Designing a minibinder against a PadR family transcriptional regulator

A tyrosine projects from a helix at the center of this site on the target, a PadR family transcriptional regulator. It offers a binder a broad aromatic face and a hydroxyl group for hydrogen bonding, with charged side chains, strands and a loop nearby.

Target sequence: MSQNKITSDLLRGHTDTMILRLLSEADRYGYEIVKMIAERSGGEYELKEATMYSSVRRLEAEGDIEWYWGDESQGGRRKYFRITEKGKATHASNKENWEYAKRVLENLL

Starting minibinder, 74 residues: HNSGRPLSRFEKDYLEFAYLRFPGFFPPGISDETAFEILMKNPEKAREAEEVLREYAKENGKEKEYEEFLRRRQ

A model of the two together, with the target as the first chain:
């Protein structure tokens, strides 16, 4: 009996889009992003913190997201991420490109 | 001792992983330099953040640079 596995290499090109999707729903701190991806995949995919950090740095450099310190009056500091208008456009474009790639690949796999 | 020395690129990455992994650990209203000193005084959290930094270096082809940074830090 074989089992399907989702490797990080399989999903490497999609990390940015997954993060942008979550941030389009609400501002979030880093560890929350990791937890939510595990939860929404039903435990089938676990985003590594290093991979998430690489993606966040890239998204920030491209102007797709920004960050701010959360409400510090509630205790220690938390670094929150927020999607920009550019990031919303990037997310939409990435989804469209994925739908196209999915259609093409179905004829080749 | 602490005279406001700017953090190196690798020290900033080290600290950023700690921010991501330990939300709420650092006191509010402090500088990055002070936060790094607090991290270094907590060996368990420093080790945990270092583990993420090593994985980051591996994913980005920077293992050599990262290990050199750690060697120099000692």
């Amino acid at each position: 009996m074989s089992q399907n596995k989702i490797t990080s290499d399989l999903l490497r090109g999609h990390t940015d889009t997954m993060i942008l999707r979550l941030l389009s729903e609400a501002d979030r701190y880093g560890y929350e992003i990791v937890k939510m991806i595990a939860e929404r995949s039903g435990g089938e995919y676990e985003l590594k913190e290093a991979t998430m950090y690489s993606s966040v740095r890239r998204l920030e450099a491209e102007g797709d997201i920004e960050w701010y310190w959360g409400d510090e009056s509630q205790g220690g500091r938390r670094k929150y991420f927020r999607i920009t208008e550019k990031g919303k456009a990037t997310h939409a474009s990435n989804k469209e490109n994925w739908e196209y790639a999915k259609r093409v690949l179905e004829n080749l796999l | 001792h602490n005279s406001g020395r700017p953090l190196s690129r690798f020290e900033k990455d080290y600290l950023e992983f700690a921010y991501l992994r330990f939300p709420g650990f650092f006191p509010p209203g402090i500088s990055d330099e002070t936060a790094f000193e607090i991290l270094m005084k907590n060996p368990e959290k420093a080790r945990e953040a270092e583990e993420v930094l090593r994985e980051y270096a591996k994913e980005n082809g920077k293992e050599k640079e990262y290990e050199e940074f750690l060697r120099r830090r000692q």

All structures here are models, and each change's effect on binding is computed rather than measured. Each candidate is made from and compared with the working design, meaning the best so far. Target residues are always identified as such, and all others belong to the binder.

At the start, D13, E16, F17 and L20 of the binder's first helix gather around target Y53, joined by Y56 of the third helix. The loop after the first helix runs alongside target R77.

Candidate 1 combines G24Y in that loop with E55W in the third helix, and its predicted affinity is much lower. G24 normally forms a main-chain hydrogen bond with target R77, while E55 pairs with target K48 and rests against target A50. The variant cannot be placed reliably on the target, so its contacts are unknown. Tyrosine may disfavor a backbone shape open to glycine, but the bulky tryptophan could also be responsible.

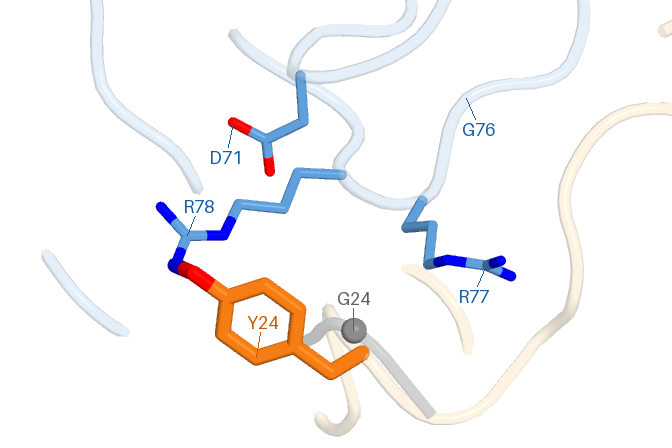
G24Y is shown near target G76, R77 and R78, with the old side chain gray, the new one orange and target residues blue. In every panel, a dashed line is a polar contact in that particular model; only those that persist from model to model count as bonds in the text.

Candidate 2 carries E16V and E59S, and computed binding drops sharply. In the working design, E16 lies against target Y53 and forms a salt bridge with target K79. E59, in the third helix, hydrogen bonds to both the backbone and side chain of target T51. No dependable complex emerges. Serine may be too short to reach the threonine, and beta-branched valine is generally a poor helix former.

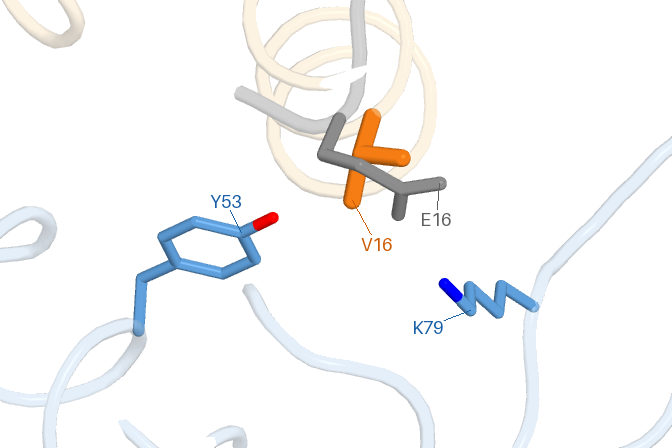
E16V is shown beside target Y53 and K79.

With D13S and E59Y, candidate 3 comes out far behind in the prediction. The replacements remove two carboxylates: D13 hydrogen bonds to target Y53 and pairs with target R57, and E59 holds target T51. The new binding mode is uncertain, but neither neutral side chain seems likely to reproduce those interactions.

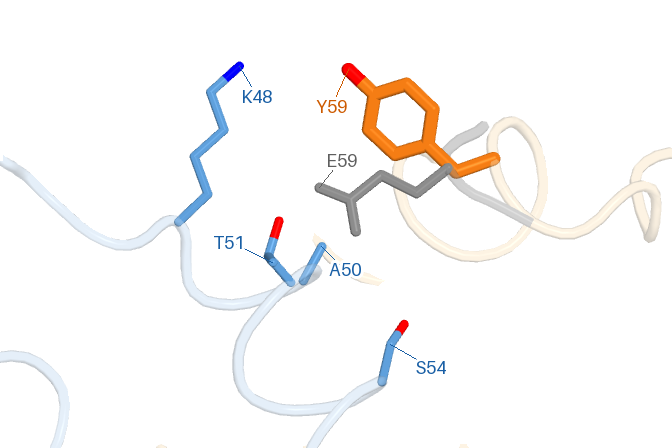
E59Y is shown among target K48, A50, T51 and S54.

Candidate 4 introduces L20F and the loop replacement I30N, leaving predicted affinity about the same. Phenylalanine keeps leucine's contacts with target M52, Y53 and F81 and also reaches target G30. N30 makes a backbone hydrogen bond to target R77, which I30 only grazes, while E55 loses touch with target A50. The hydrophobic patch appears to accept a ring without rewarding it, and neither replacement is kept.

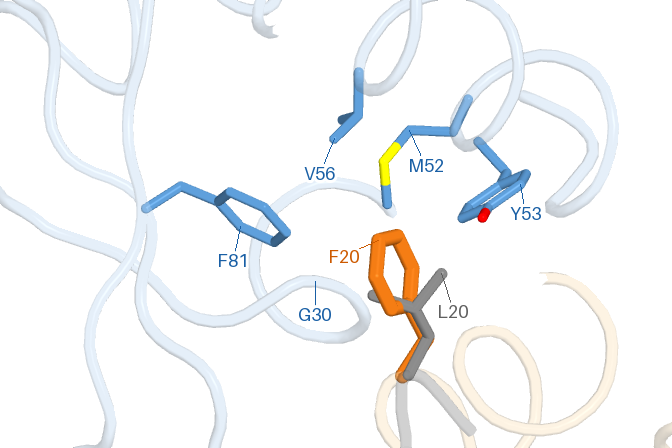
L20F is shown with target G30, M52, Y53, V56 and F81.

The pairing of L20A and E59K in candidate 5 is computed to be strongly unfavorable. There is no trustworthy bound structure to inspect. Alanine probably leaves a gap where leucine meets target M52, Y53 and F81, and lysine cannot accept hydrogen bonds from target T51 as glutamate can. Either loss could account for the result.

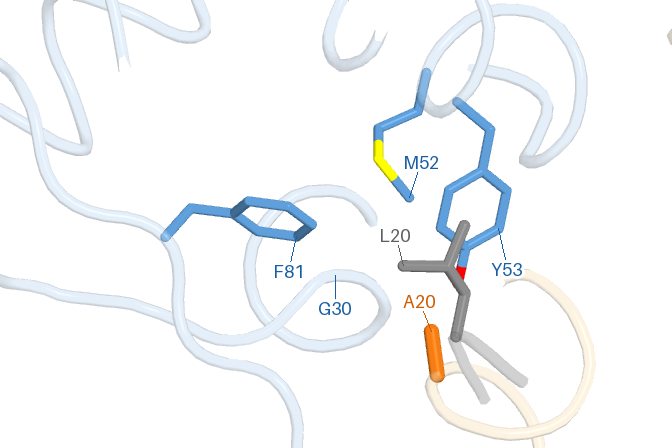
L20A is shown facing target G30, M52, Y53 and F81.

Candidate 6, with F17D and E59L, underperforms badly in silico. The replacements put a charge where F17 leans on target Y53 and a hydrocarbon where E59 bonds to target T51, and the model finds no convincing fit. Serine, tyrosine, lysine and leucine at position 59 all accompany large losses. This suggests that the glutamate matters, although none of them is tested alone.

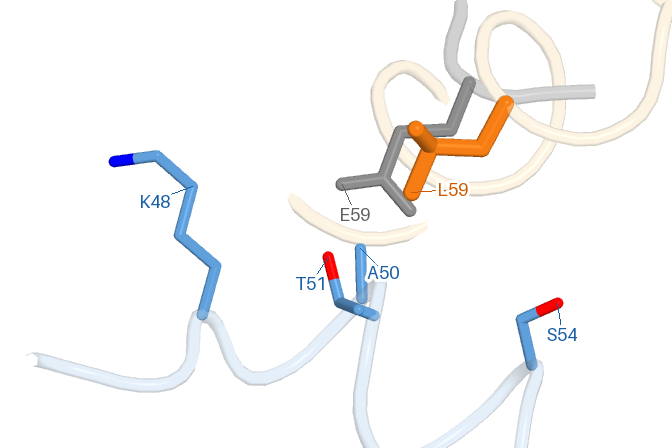
E59L is shown near target K48, A50, T51 and S54.

Candidate 7 makes the replacements E16G and E50R, and predicted affinity is higher. Glycine gives up the salt bridge to target K79 and only brushes target Y53. Position 50, in the third helix, has no lasting target contact before or after. Elsewhere, F17 gains contact with target A50, and E59 fits less closely against target T51. These contacts do not explain the gain, but they imply that the salt bridge is dispensable. Both replacements enter the working design.

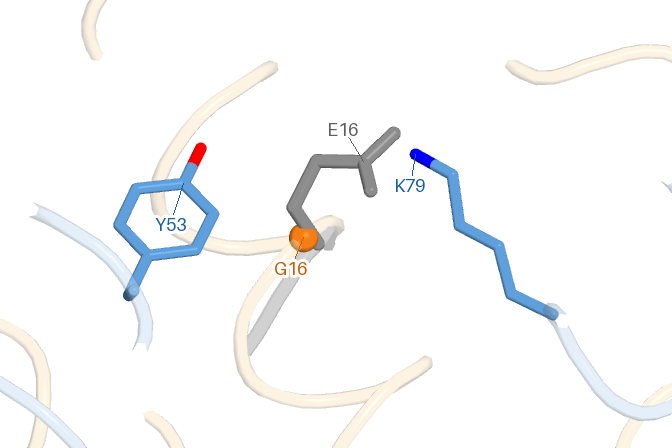
E16G is shown next to target Y53 and K79.

In candidate 8, the loop receives F26H and I30E, and computed binding goes down steeply. F26 and I30 both make backbone hydrogen bonds to target R77 in the working design. Afterward, H26 lies against target W69 instead, and E30 has no consistent partner. Y19 also loses its hydrogen bond to target R77, and P23 leaves target Y29. The original side chains may therefore serve to hold the loop's backbone in position.

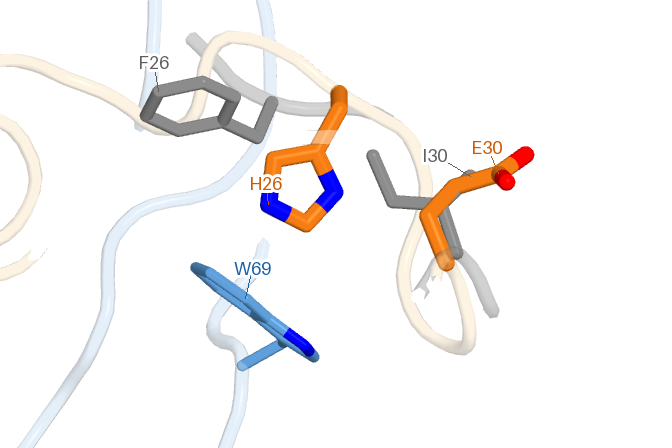
F26H and I30E are shown with target W69, with the old binder laid onto the new pose.

K12R and Y56A put candidate 9 far behind in the prediction. Position 12 in the first helix only skims target Y53 with either side chain, whereas alanine largely gives up Y56's packing against target Y53 and S54. D13 and binder L53 gain contacts with the target tyrosine, but F17, P23 and F26 lose theirs with target A50, Y29 and R77, respectively. The missing ring is the likelier cause, perhaps because it lets the binder shift.

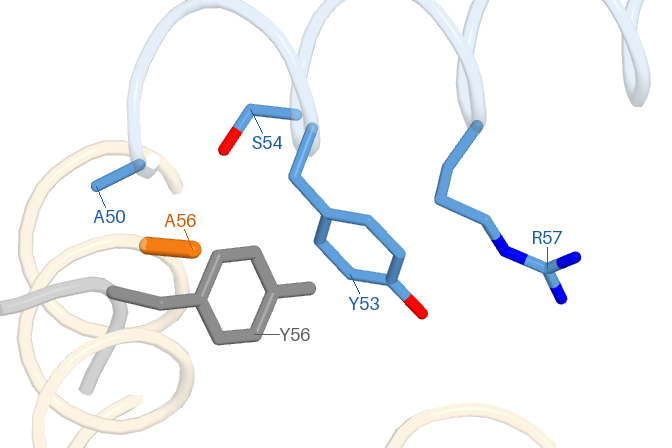
Y56A is shown with target A50, Y53, S54 and R57.

Candidate 10 combines L20F with F25Y, and computed binding is essentially unchanged. F20 retains leucine's partners, adds target G30 and V56, and makes a main-chain hydrogen bond with target Y31. In the loop, Y25 loses the faint contact that F25 has with target R77. Again, extra contact at position 20 brings no evident benefit, and the working design stands.

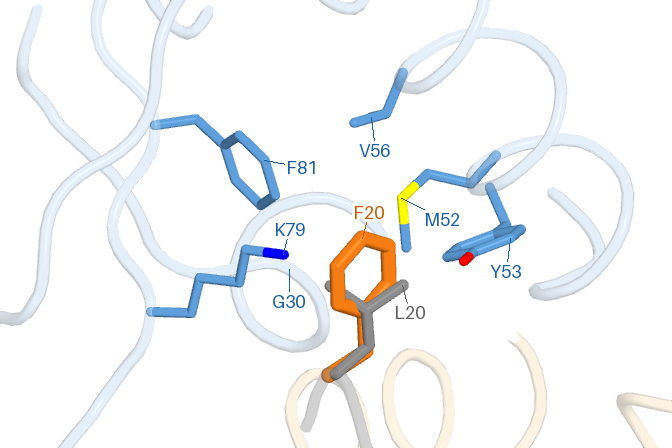
L20F is shown amid target G30, M52, Y53, V56, K79 and F81.

For candidate 11, which carries F17D, F25K and F26W, predicted affinity is far lower. F17 ordinarily covers target A50 and Y53, while F25 and F26 lie along target R77, the latter through a main-chain hydrogen bond. The variant's placement is unresolved. Burying aspartate against a nonpolar surface is probably costly, as it may be in candidate 6, though the altered loop could contribute too.

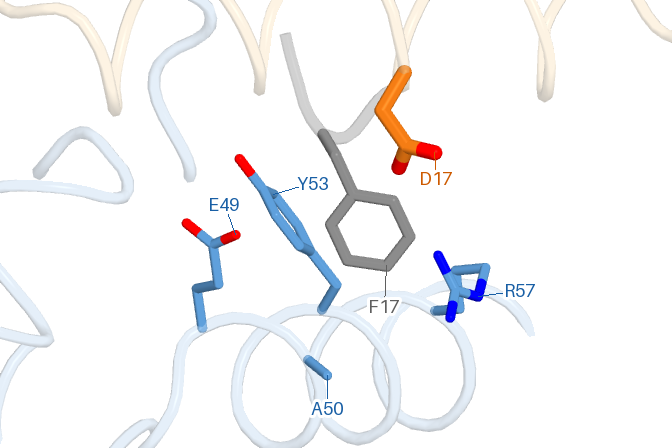
F17D is shown near target E49, A50, Y53 and R57.

Candidate 12 brings together D13L and F17V and is computed to be highly unfavorable. Leucine cannot supply D13's hydrogen bond to target Y53 or its salt bridge to target R57. Valine has less reach than F17 toward target A50 and Y53 and suits a helix less well. With no reliable model of the complex, these remain plausible causes that cannot be separated.

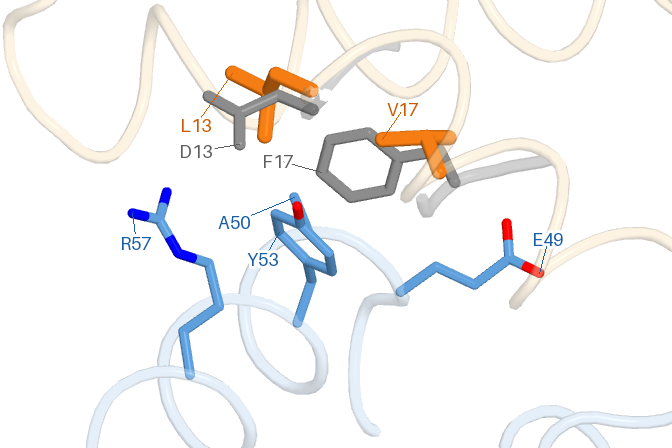
D13L and F17V are shown with target E49, A50, Y53 and R57, with the variant laid onto the earlier design's pose.

Candidate 13 places V52D and Y56S in the third helix, and computed binding falls a long way. V52 normally nestles against target E49 and A50, and Y56 against target Y53 and S54. The prediction settles on no clear arrangement. Aspartate may repel the target glutamate, while serine, like alanine before it, probably leaves the ring's space unfilled.

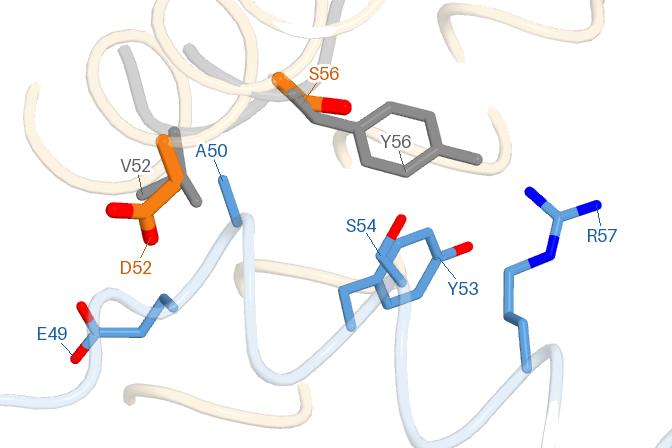
Y56S and V52D are shown opposite target E49, A50, Y53, S54 and R57.

With R9E, Y14Q and F17L in the first helix, candidate 14 outperforms the working design in silico. R9 sits near the similarly charged target R57, so glutamate may relieve repulsion even though it makes no stable contact. Position 14 has no regular target partner in either form. L17 stays against target Y53 but gives up target A50, while R21 gains packing with target E49 and E59 with target T51. No single replacement can be credited, and all three are carried forward.

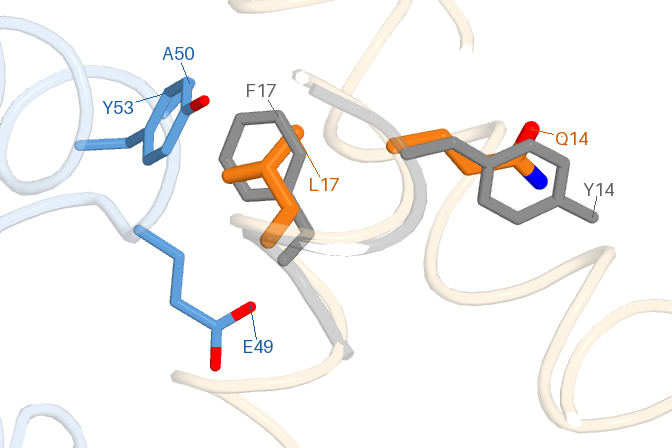
F17L and Y14Q are shown with target E49, A50 and Y53.

Candidate 15 has L17K and E55N, and its predicted affinity is much lower. L17 presses against target Y53 in the working design, whereas E55 now has only a glancing contact with target A50. Although the new contacts cannot be determined, lysine is the stronger suspect, since charges of either sign at position 17 accompany large losses.

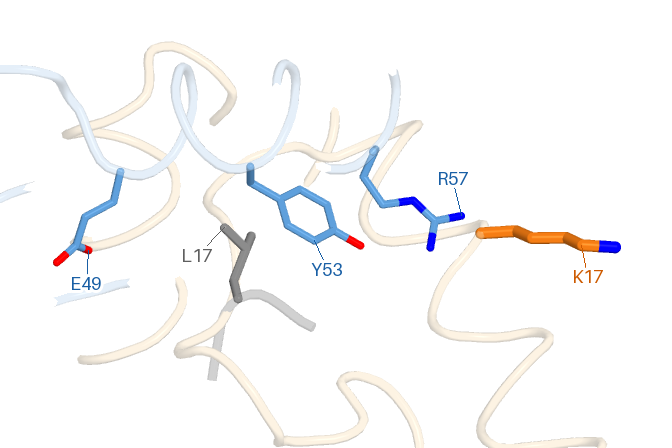
L17K is shown near target E49, Y53 and R57, with the variant superimposed on the earlier design's pose.

Carrying L20M and R21P, candidate 16 underperforms by a wide margin in silico. L20 fills the patch at target M52, Y53 and F81, and R21 lies along target E49 and forms a salt bridge with it. No credible docking is obtained. Proline removes the positive charge and may distort the end of the first helix, although methionine could share the blame.

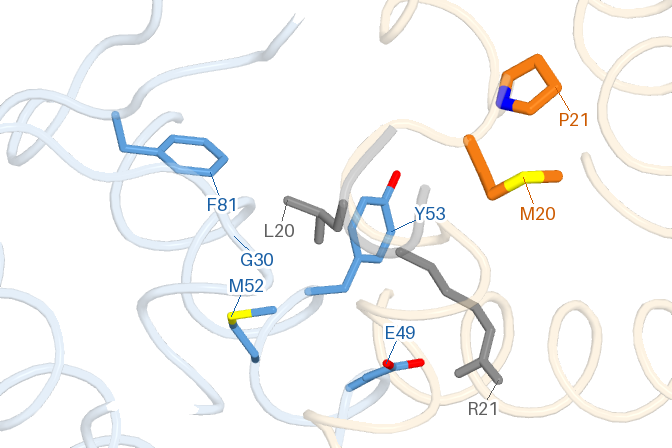
L20M and R21P are shown with target E49, M52, Y53 and F81, with the variant laid onto the earlier design's pose.

Candidate 17 combines L20M, F26P and R73N, and computed binding goes down. Methionine preserves leucine's contacts and adds target G30, while position 73 in the fourth helix stays off the interface. P26 rests against target W69 and R77, where F26 makes only slight contact with the arginine. However, P23 separates from target Y29 and R78, and G24 loses its main-chain bond to target R77. A reshaped loop is thus a plausible cause, and the replacements are dropped.

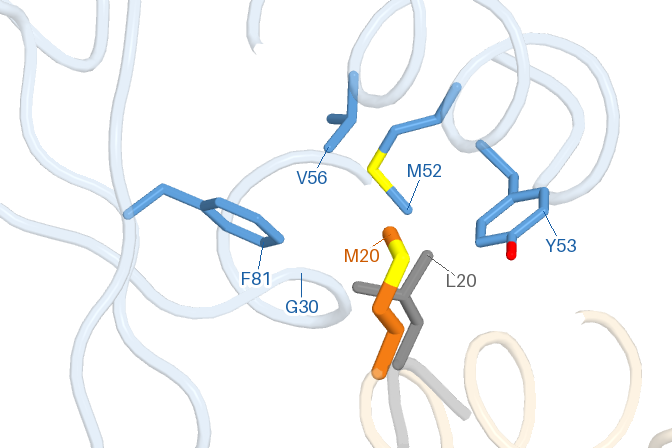
L20M is shown among target G30, M52, Y53, V56 and F81.

Candidate 18 introduces S3L and G16Q and comes out ahead in the prediction. Position 3, in the N-terminal loop, has no persistent target contact as serine or leucine. Q16 lies against target Y53, which glycine hardly reaches, and hydrogen bonds to target K79. Those contacts and glutamine's greater helix propensity probably explain the gain, though S3L is not tested separately. Both replacements are kept.

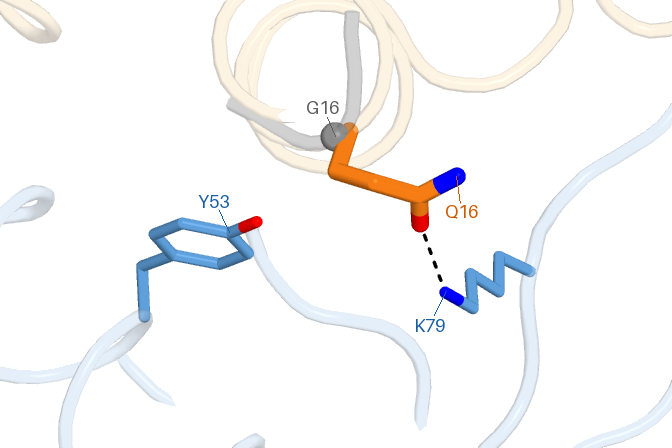
G16Q is shown alongside target Y53 and K79.

Candidate 18 is the best design overall, with a confidently modelled interface and much higher predicted affinity than the starting minibinder. Its net replacements are S3L, R9E, Y14Q, E16Q, F17L and E50R.

Final sequence: HNLGRPLSEFEKDQLQLAYLRFPGFFPPGISDETAFEILMKNPEKAREAREVLREYAKENGKEKEYEEFLRRRQ

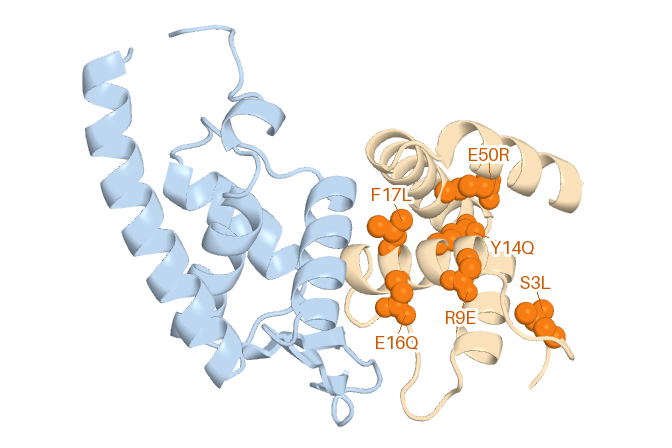
The whole final complex is shown with the target pale blue, the binder pale orange and side chains that differ from the start as orange spheres.

The predictions favor a binder that encloses target Y53 with nonpolar surfaces and polar partners, although every preference here is inferred from combined replacements. The nonpolar part consists of leucine or phenylalanine at positions 17 and 20 and a tyrosine at 56. Around it, the favored arrangement has aspartate at 13 for target Y53 and R57, glutamine at 16 for target K79, arginine at 21 for target E49, valine at 52 beside target A50, and glutamate at 59 for target T51. The loop does best with P23, G24 and F26 retained and its backbone bonded to target R77.

The predictions argue against a charge at 17, an acid at 52, small side chains at 20 or 56, and loss of the carboxylates at 13 or 59. They also suggest avoiding a positive charge at 9 near target R57, and proline at 21 or 26, where it may disturb the helix end or the loop that follows.